Reading a Minibinder Interface, Swap by Swap

The target is a peptidase A2 domain-containing protein from a member of the Microgenomates group, possibly one domain of a longer chain. Peptidases of this family are aspartic peptidases.

Target sequence: MIVSYKKVYIPSYNLSVLRPIVRVAIAGPKQQWIGEALLDTGADRSLFDIEVARDVGLDLSNASRQRFGGIGKDQVQVYTIDVGLGIIGMKEKVKIPIGFMENANIRALLGQEGFFDAFKITFDRRRDSIEIK

The starting design is a 74-residue minibinder that combines helices with strands.

Starting binder sequence: MKITIELSAEELADLDVEDMLRDAVAKLGGKITEEKIHSVSLPDRDEDGEITAVTLYGTDNDGEDVSVEFLRRR

Here is the predicted structure of the unmutated complex.
């Protein structure tokens, strides 16, 4: 599958940038969530807004729990569980660890653990293409 | 707004999310784009376990709720 980089307007800078964004489906007991996710090779783990987990009916009571943030800063609880994920346009579905957090600045981010283990991705910004296998 | 697309049992059983998104956008004739669709229902099933319906949910360009039901033809 081949997609182009997405042009994203950043209001605080009054400019647009090209970001590597794919559409994904997140599976849960209630329904599937469909949305855009940023491909982030610099992130160790995928992070999603916790409202996504609520939307699909995921039970976080037994999720792994971590706190992010330093002393003297707001700490955010992250709940990590294995979640079914598919990329829109591909038949493959994978189960990967996703951390869910409150007040995420980016609603959905895909990191190294699980996701990049499951998909071969070629970033070719010069040709405005991302190939996903 | 609610739109219904009728499919044969075979078409419905073989339908994936990409097909549903494409067909919904085509049916709605520019009132919605794929990125405005935000969720998919679990399949409704009959007593034999065959899929009878799947529904997409989204928001049209005016901010109104939209659903597109893929329904098994009798």
């Amino acid at each position: 599958m081949i997609v182009s980089y997405k042009k994203v307007y950043i209001p605080s800078y009054n400019l647009s940038v090209l970001r590597p964004i794919v559409r994904v489906a997140i599976a849960g007991p209630k329904q599937q969530w469909i949305g855009e996710a940023l491909l982030d090779t610099g992130a160790d783990r995928s992070l999603f807004d916790i409202e996504v987990a609520r939307d699909v009916g995921l039970d976080l009571s037994n999720a792994s729990r971590q706190r992010f943030g330093g002393i003297g800063k707001d700490q955010v609880q992250v709940y990590t569980i294995d979640v079914g994920l598919g990329i829109i346009g591909m038949k493959e579905k994978v189960k990967i660890p996703i951390g869910f957090m409150e007040n995420a600045n980016i609603r959905a981010l895909l990191g190294q653990e699980g996701f990049f283990d499951a998909f071969k991705i070629t970033f070719d910004r010069r040709r405005d293409s991302i190939e996903i296998k | 707004m609610k739109i219904t697309i009728e499919l044969s049992a075979e078409e419905l059983a073989d339908l994936d999310v990409e097909d549903m998104l494409r067909d919904a956008v085509a049916k709605l004739g520019g009132k919605i784009t794929e990125e405005k669709i935000h969720s998919v229902s679990l399949p409704d099933r009959d007593e034999d376990g065959e899929i009878t319906a799947v529904t997409l949910y989204g928001t049209d360009n005016d901010g109104e709720d939209v659903s597109v039901e893929f329904l098994r033809r009798r």

How this design sits on the target is unclear, because modelling gives no placement that can be trusted. The early steps therefore cannot say what the original side chains touch. Every structure and every outcome described here is computed; none has been measured at the bench. Each step applies one or two swaps to the parent sequence, meaning the best design so far, and a swap is carried forward only if the prediction improves.

The first step works on the binder's second strand and the loop after it, with p.Ser39Gln and p.Ser41Asp. Neither serine has a contact that can be stated with confidence. The double swap in the binder: likely a poorer binder than the parent sequence. The new residues have no reliable placement either, so the contacts don't explain the result. A larger polar side chain and a new negative charge arrive together, and neither can be blamed alone. The parent stays unchanged.

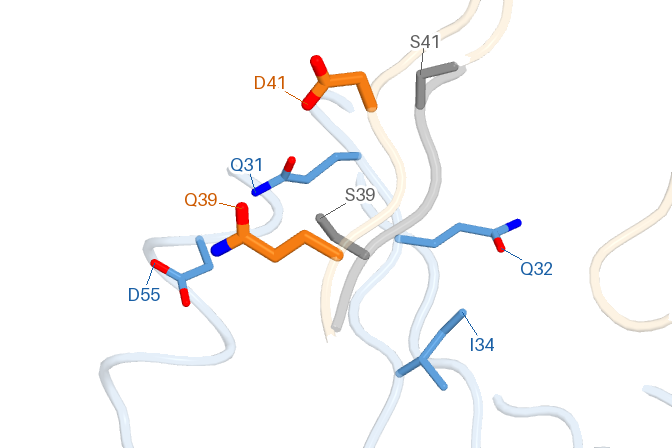
Close-up of p.Ser39Gln and p.Ser41Asp near target residues Gln31, Gln32, Ile34 and Asp55, with old side chains gray, new ones orange and the target's residues blue. Each close-up shows one of several predicted models, with close polar atoms joined by dashes; the text follows the consensus of the predictions, so the two can differ.

The second step is p.Asp23Ala, in the binder's second helix, where the aspartate's surroundings are again uncertain. Against the target, the p.Asp23Ala form is predicted to perform on a par with the parent sequence. Ala23 has no steady contact with the target, which may be why losing a charge here matters so little. The swap is not kept.

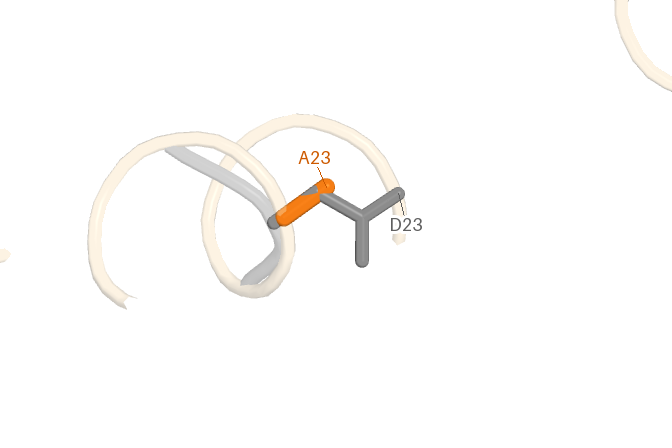
Close-up of p.Asp23Ala, with no target residue near enough to be drawn.

The third step pairs p.Val40Gln, in strand 2, with p.Leu42Glu, in the following loop. The old contacts are not known. Incorporating both is expected to reduce affinity. The new contacts are just as unclear, but two nonpolar side chains have become one polar and one charged, a likely cost if this part of the binder meets a nonpolar surface. The parent sequence stands.

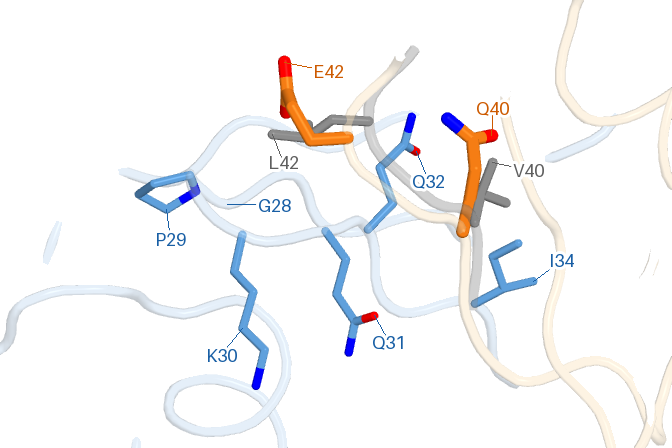
Close-up of p.Val40Gln and p.Leu42Glu near target residues Gly28, Pro29, Lys30, Gln31, Gln32 and Ile34.

The fourth step joins p.Glu34Val, in the loop before strand 2, to p.His38Tyr, at the strand's beginning. Neither original residue can be placed reliably. The pair, when compared with the parent sequence, produces looser binding in the prediction. Val34 and Tyr38 have no dependable pose, so the contacts offer no reason, and the two effects cannot be separated. Both swaps are dropped.

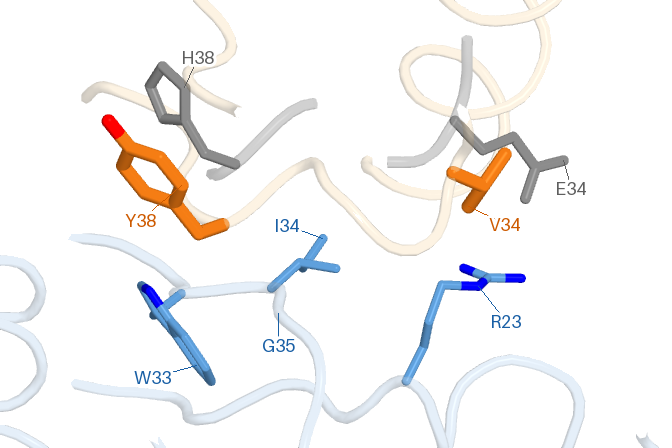
Close-up of p.His38Tyr and p.Glu34Val near target residues Arg23, Trp33, Ile34 and Gly35.

The fifth step changes two strand 2 residues, p.His38Met and p.Val40Ala, whose earlier contacts are unresolved. With both applied, binding to the target is presumably maintained. Now the strand can be seen: Met38 forms a backbone-to-backbone hydrogen bond with the target's Ile34, and Ala40 forms one with the target's Gln32. Such bonds depend little on side-chain identity, which may help explain why the strand tolerates the pair. The parent is still the starting design.

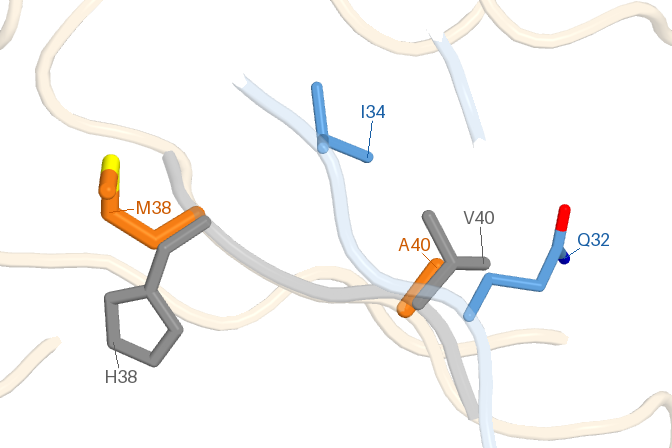
Close-up of p.Val40Ala and p.His38Met near target residues Gln32 and Ile34.

The sixth step is p.Leu42Met, in the loop after strand 2, with the leucine's contacts still unknown. p.Leu42Met in the binder: likely on par with the parent sequence. Met42 has no reliable placement, but one nonpolar side chain has replaced another of similar size, which fits the small effect. It is not carried forward.

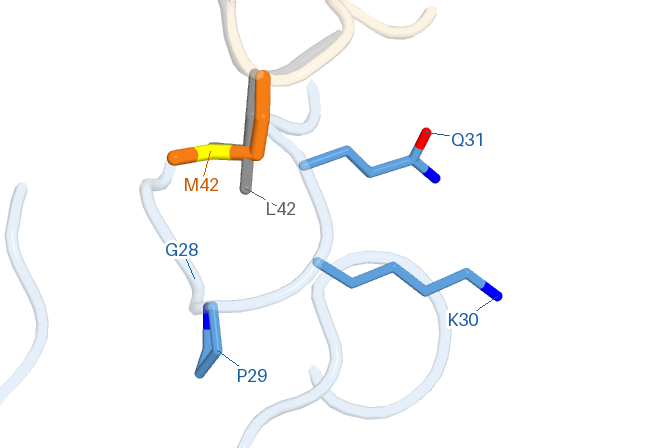
Close-up of p.Leu42Met near target residues Gly28, Pro29, Lys30 and Gln31.

The seventh step combines p.Glu18Asp, in helix 2, with p.Leu42Glu, seen earlier in another pair. Neither starting contact is established. Against the target, the doubly swapped form is predicted to perform worse than the parent sequence. The new poses are uncertain too. Position 18 keeps its negative charge while position 42 gains one, so the loop is the likelier source of the loss, though the pair doesn't prove it. The parent remains as it was.

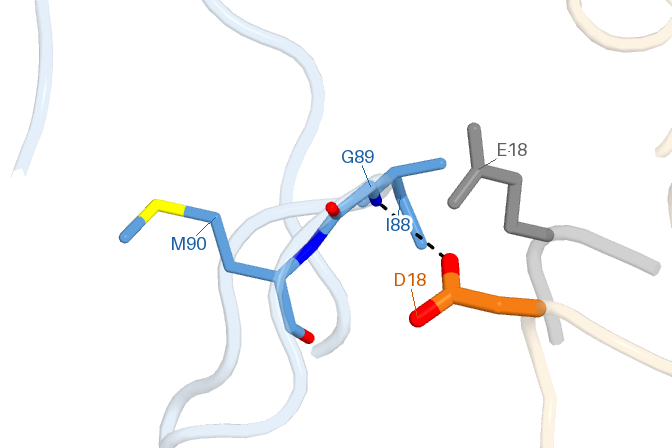
Close-up of p.Glu18Asp near target residues Ile88, Gly89 and Met90.

The eighth step brings together p.Glu34Ser, in the loop, and p.Val40Asn, in strand 2, again with no reliable picture of the old contacts. Incorporating them is expected to reduce affinity. Neither Ser34 nor Asn40 settles into a trustworthy position. The loss of a nonpolar side chain at 40 may contribute, but the change at 34 is not separated from it. Neither swap is kept.

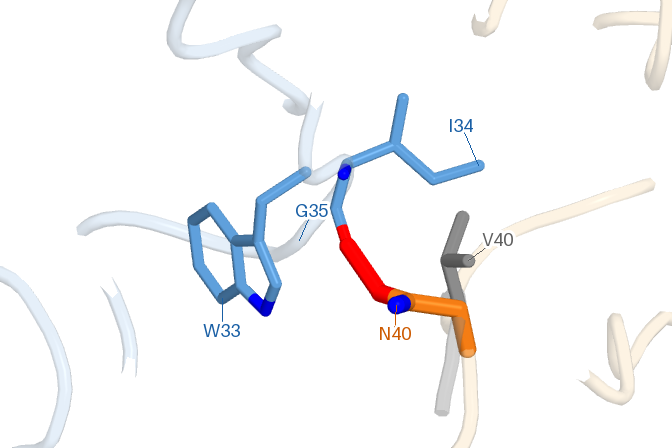
Close-up of p.Val40Asn near target residues Trp33, Ile34 and Gly35, with the old binder laid onto the new pose.

The ninth step is p.Val40Ala by itself; the valine's contacts in the parent are unresolved. The swap, when compared with the parent sequence, produces tighter binding in the prediction. Ala40 makes a backbone-to-backbone hydrogen bond with the target's Gln32. A small nonpolar side chain probably suits this spot, where the strand runs close to the target. Ala40 joins the parent sequence.

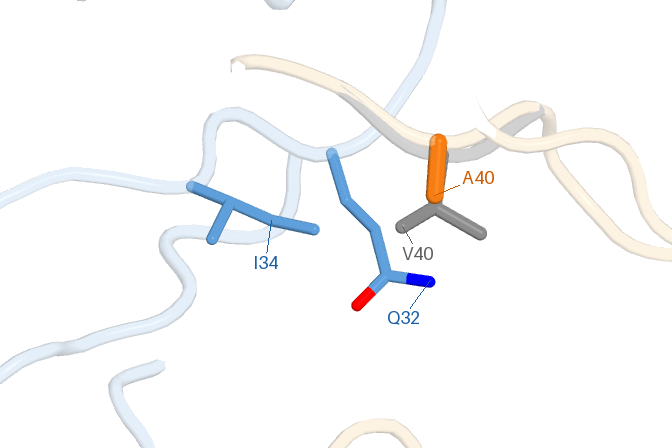
Close-up of p.Val40Ala near target residues Gln32 and Ile34.

The tenth step makes two swaps in helix 2, p.Glu18Leu and p.Asp23Ala. In the new parent, Glu18 rests against the target's Gly89, while Asp23 has no steady contact. With both applied, binding to the target is presumably enhanced. Leu18 lies against Ile88 as well as Gly89, and Ala23 still touches nothing steadily. A nonpolar side chain beside Ile88 is the likelier source of the gain, since p.Asp23Ala alone changed little in the earlier parent. Both swaps are carried forward.

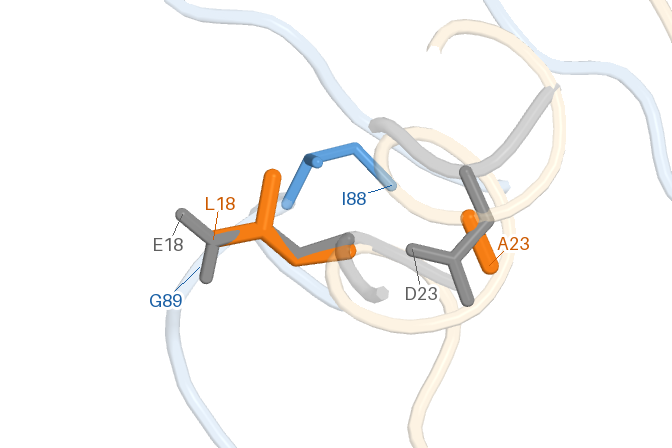
Close-up of p.Glu18Leu and p.Asp23Ala near target residues Ile88 and Gly89.

The eleventh step is p.Glu35Asp, in the loop before strand 2, where the glutamate makes only slight contact with the target's Arg23. p.Glu35Asp in the binder: likely on par with the parent sequence. Asp35 grazes Arg23 in the same way, and the negative charge near that positive residue is preserved, which probably accounts for the even result. The parent keeps Glu35.

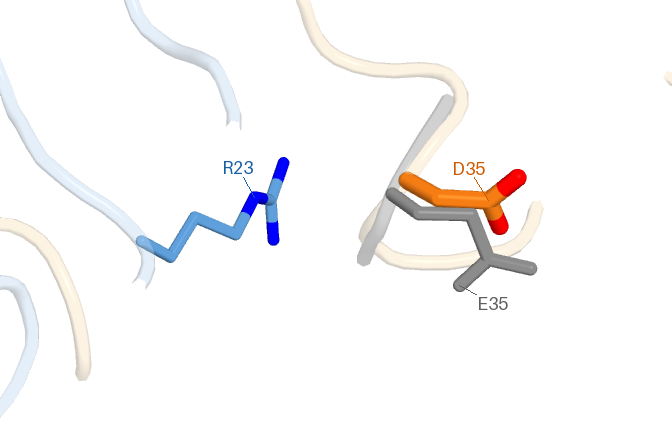
Close-up of p.Glu35Asp near target residue Arg23.

The twelfth step pairs p.Ala40Val with p.Leu42Glu. In the parent, Ala40 has its backbone bond to the target's Gln32, and Leu42 lies against the target's Lys30 and Gln31. Against the target, the doubly swapped form is predicted to perform far worse than the parent sequence. Neither new residue has a reliable pose. Replacing a nonpolar contact with a charged side chain may be part of the cost, but valine's share is not isolated. The parent is unchanged.

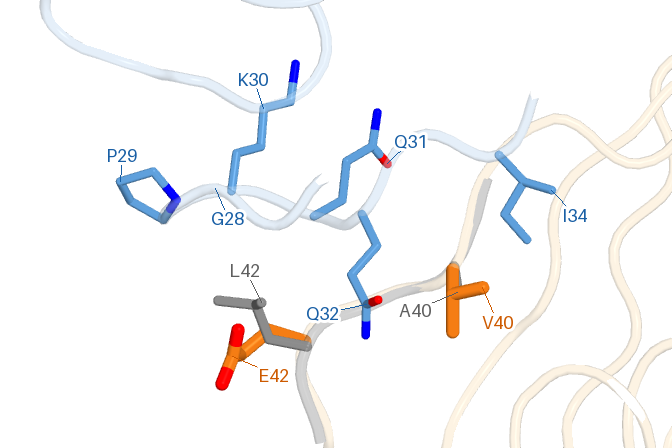
Close-up of p.Leu42Glu and p.Ala40Val near target residues Gly28, Pro29, Lys30, Gln31, Gln32 and Ile34.

The thirteenth step combines p.Ile3Val, in strand 1, with p.Leu21Ile, in helix 2. Ile3 has no steady target contact; Leu21 lightly touches the target's Arg23 and Ile88. Incorporating both is expected to boost affinity. Yet Val3 remains without a steady contact and Ile21 touches the same two residues just as lightly, so the contacts don't explain the gain or show which swap brings it. Both enter the parent sequence.

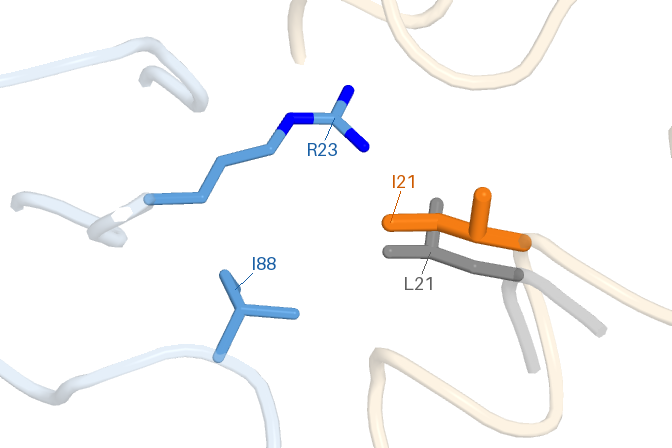
Close-up of p.Leu21Ile near target residues Arg23 and Ile88.

The fourteenth step joins p.Leu18Glu to p.Ala40Val. Leu18 rests on the target's Ile88 and Gly89, and Ala40 is backbone-bonded to Gln32. The pair, when compared with the parent sequence, produces much looser binding in the prediction. Glu18 stays beside the same two residues, and Val40 keeps its backbone bond while also meeting Ile34. Contacts alone thus don't reveal the loss; a charge against nonpolar Ile88 is one plausible cause. Neither swap is adopted.

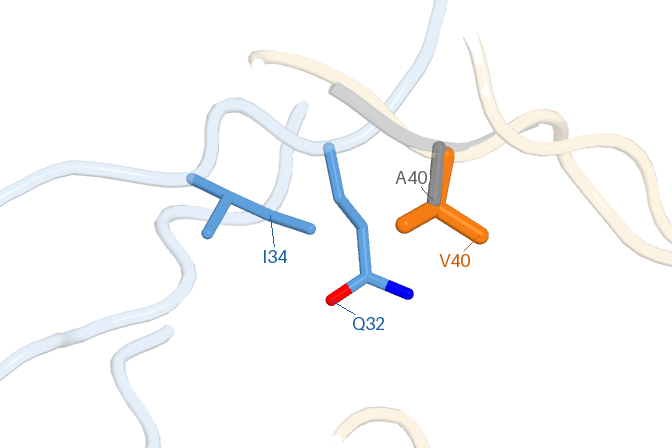
Close-up of p.Ala40Val near target residues Gln32 and Ile34.

The fifteenth step pairs p.Ile21Val, in helix 2, with p.Leu56Arg, in strand 3. Ile21 brushes the target's Arg23 and Ile88, while Leu56 has no steady contact. With both applied, binding to the target is presumably greatly reduced. Neither new residue can be placed confidently. Trading a nonpolar side chain for a charged one at 56 may disturb the binder itself, but the pair leaves this open. The parent stays.

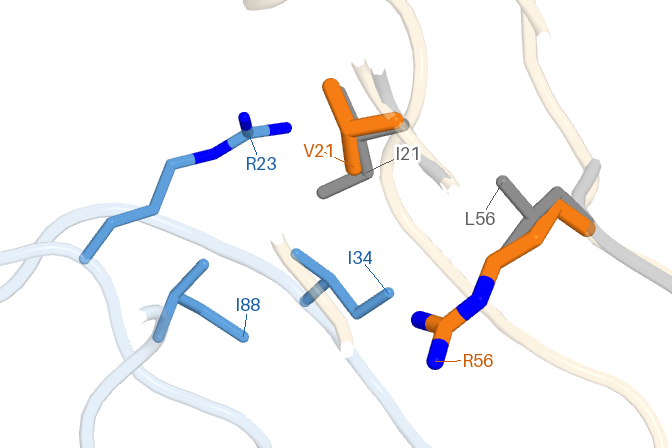
Close-up of p.Leu56Arg and p.Ile21Val near target residues Arg23, Ile34 and Ile88, with the variant laid onto the earlier design's pose.

The sixteenth step is p.Ile37Asp, in the loop just before strand 2, where the backbone of Ile37 forms a hydrogen bond to the target's Arg23. p.Ile37Asp in the binder: likely a far poorer binder than the parent sequence. Asp37 has no reliable pose. Since the bond comes from the backbone, the probable problem is the exchange of a nonpolar side chain for a charged one. Ile37 is retained.

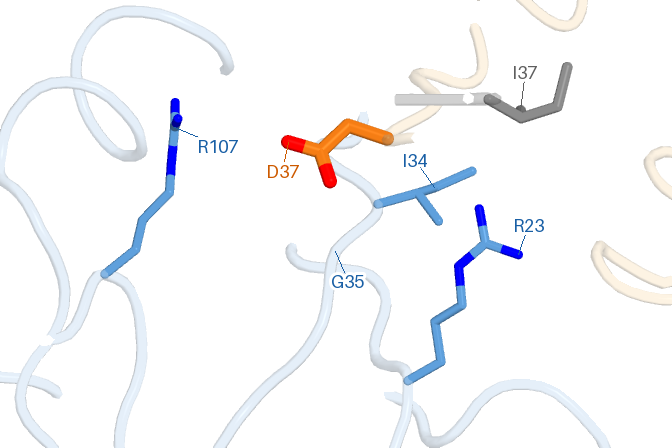
Close-up of p.Ile37Asp near target residues Arg23, Ile34, Gly35 and Arg107, with the variant laid onto the earlier design's pose.

The seventeenth step combines p.Val17Met, in helix 2, with p.Val54Ile, in strand 3. Val17 sits against the target's Ile88; Val54 has no steady contact. Against the target, the doubly swapped form is predicted to perform better than the parent sequence. Met17 reaches both Ile88 and Ile34, while Ile54 still has no steady contact. The longer nonpolar side chain at 17 is a likely contributor, though p.Val54Ile is not ruled out. Both are carried forward.

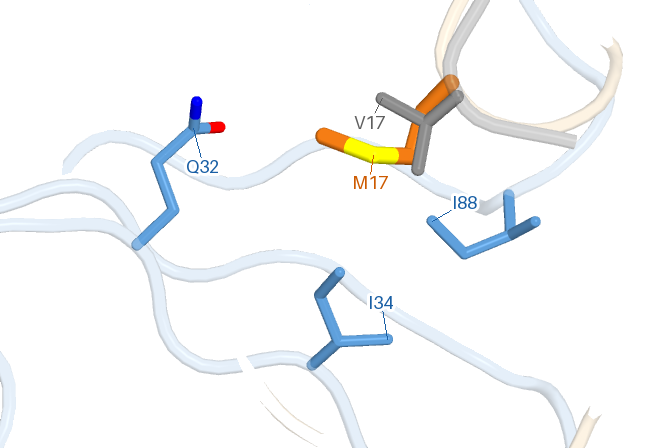
Close-up of p.Val17Met near target residues Gln32, Ile34 and Ile88.

The eighteenth step pairs p.Asp14Leu, in helix 1, with p.Ala40Gln. Asp14 only skims the target's Lys91, while Ala40 both bonds to Gln32 through its backbone and rests against it. Incorporating both is expected to reduce affinity greatly. Leu14 has no steady contact. Gln40 keeps the backbone bond but not the packing, and the backbone bond from the binder's Ser41 to Gln32 disappears, although Met17 gains contact with the target's Ala25. The larger polar side chain at 40 may disturb its surroundings, but the swaps are not separated. The parent is unchanged.

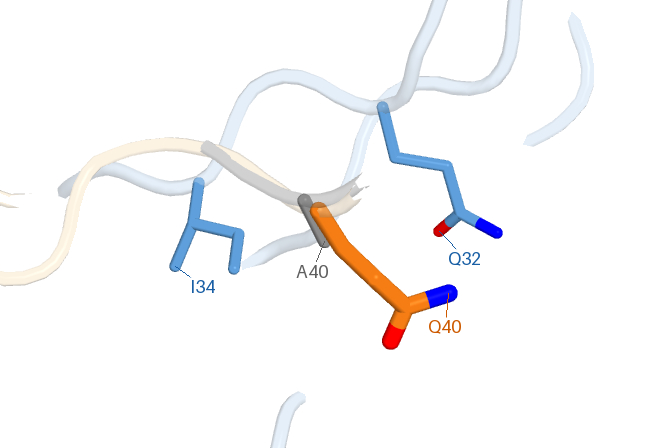
Close-up of p.Ala40Gln near target residues Gln32 and Ile34.

The nineteenth step is p.Ala40Val alone, from the same Ala40 contacts with Gln32. The swap, when compared with the parent sequence, produces much looser binding in the prediction. Val40 keeps the backbone bond and touches Ile34 as well as Gln32, but Ser41 loses its backbone bond to Gln32 and Leu42 loses contact with the target's Pro29. The bulkier side chain probably costs more in the neighboring loop than it earns itself. Ala40 stays.

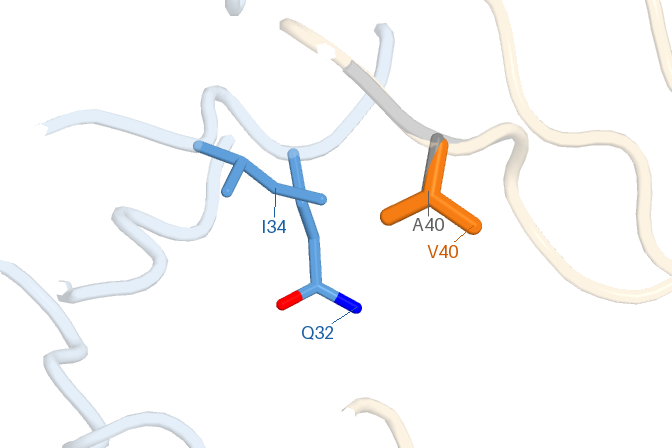
Close-up of p.Ala40Val near target residues Gln32 and Ile34.

The best design is therefore the parent that emerged from the seventeenth step. It carries p.Ile3Val, p.Val17Met, p.Glu18Leu, p.Leu21Ile, p.Asp23Ala, p.Val40Ala and p.Val54Ile, and is predicted to bind far better than the starting design, now with a confident modelled interface.

Final binder sequence: MKVTIELSAEELADLDMLDMIRAAVAKLGGKITEEKIHSASLPDRDEDGEITAITLYGTDNDGEDVSVEFLRRR

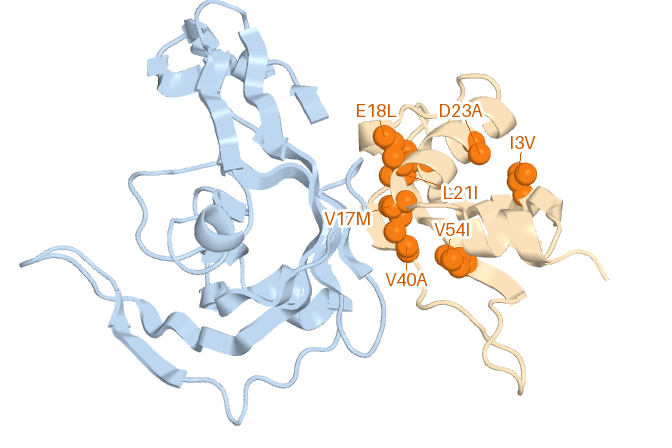
The whole final complex, with the target pale blue, the binder pale orange and the side chains that differ from the start shown as orange spheres.

What the predictions favor is a binder strand laid along the target's strand, flanked by nonpolar contacts. The backbones of His38 and Ala40 bond to the target's Ile34 and Gln32, those of Glu34 and Ile37 to Arg23, and that of Ser41 to Gln32. Position 40 wants a small nonpolar side chain: alanine is favored over valine in both single-swap comparisons, and glutamine and asparagine appear only in losing pairs. Position 37 should stay nonpolar rather than become aspartate.

In helix 2, nonpolar side chains at 17 and 18 suit the surface around Ile88, with Met17 also reaching Ile34, though both gains came in pairs. Position 42, which lies along Pro29, Lys30 and Gln31, accepts leucine or methionine; glutamate there loses in every pair that includes it. Changes at 34 and 41 also fare poorly, but only in company, so caution is wiser than a rule. Position 35 tolerates either acidic residue, and position 23 seems to matter little. Above all, avoid bulk at 40 and charge where the binder meets nonpolar surface.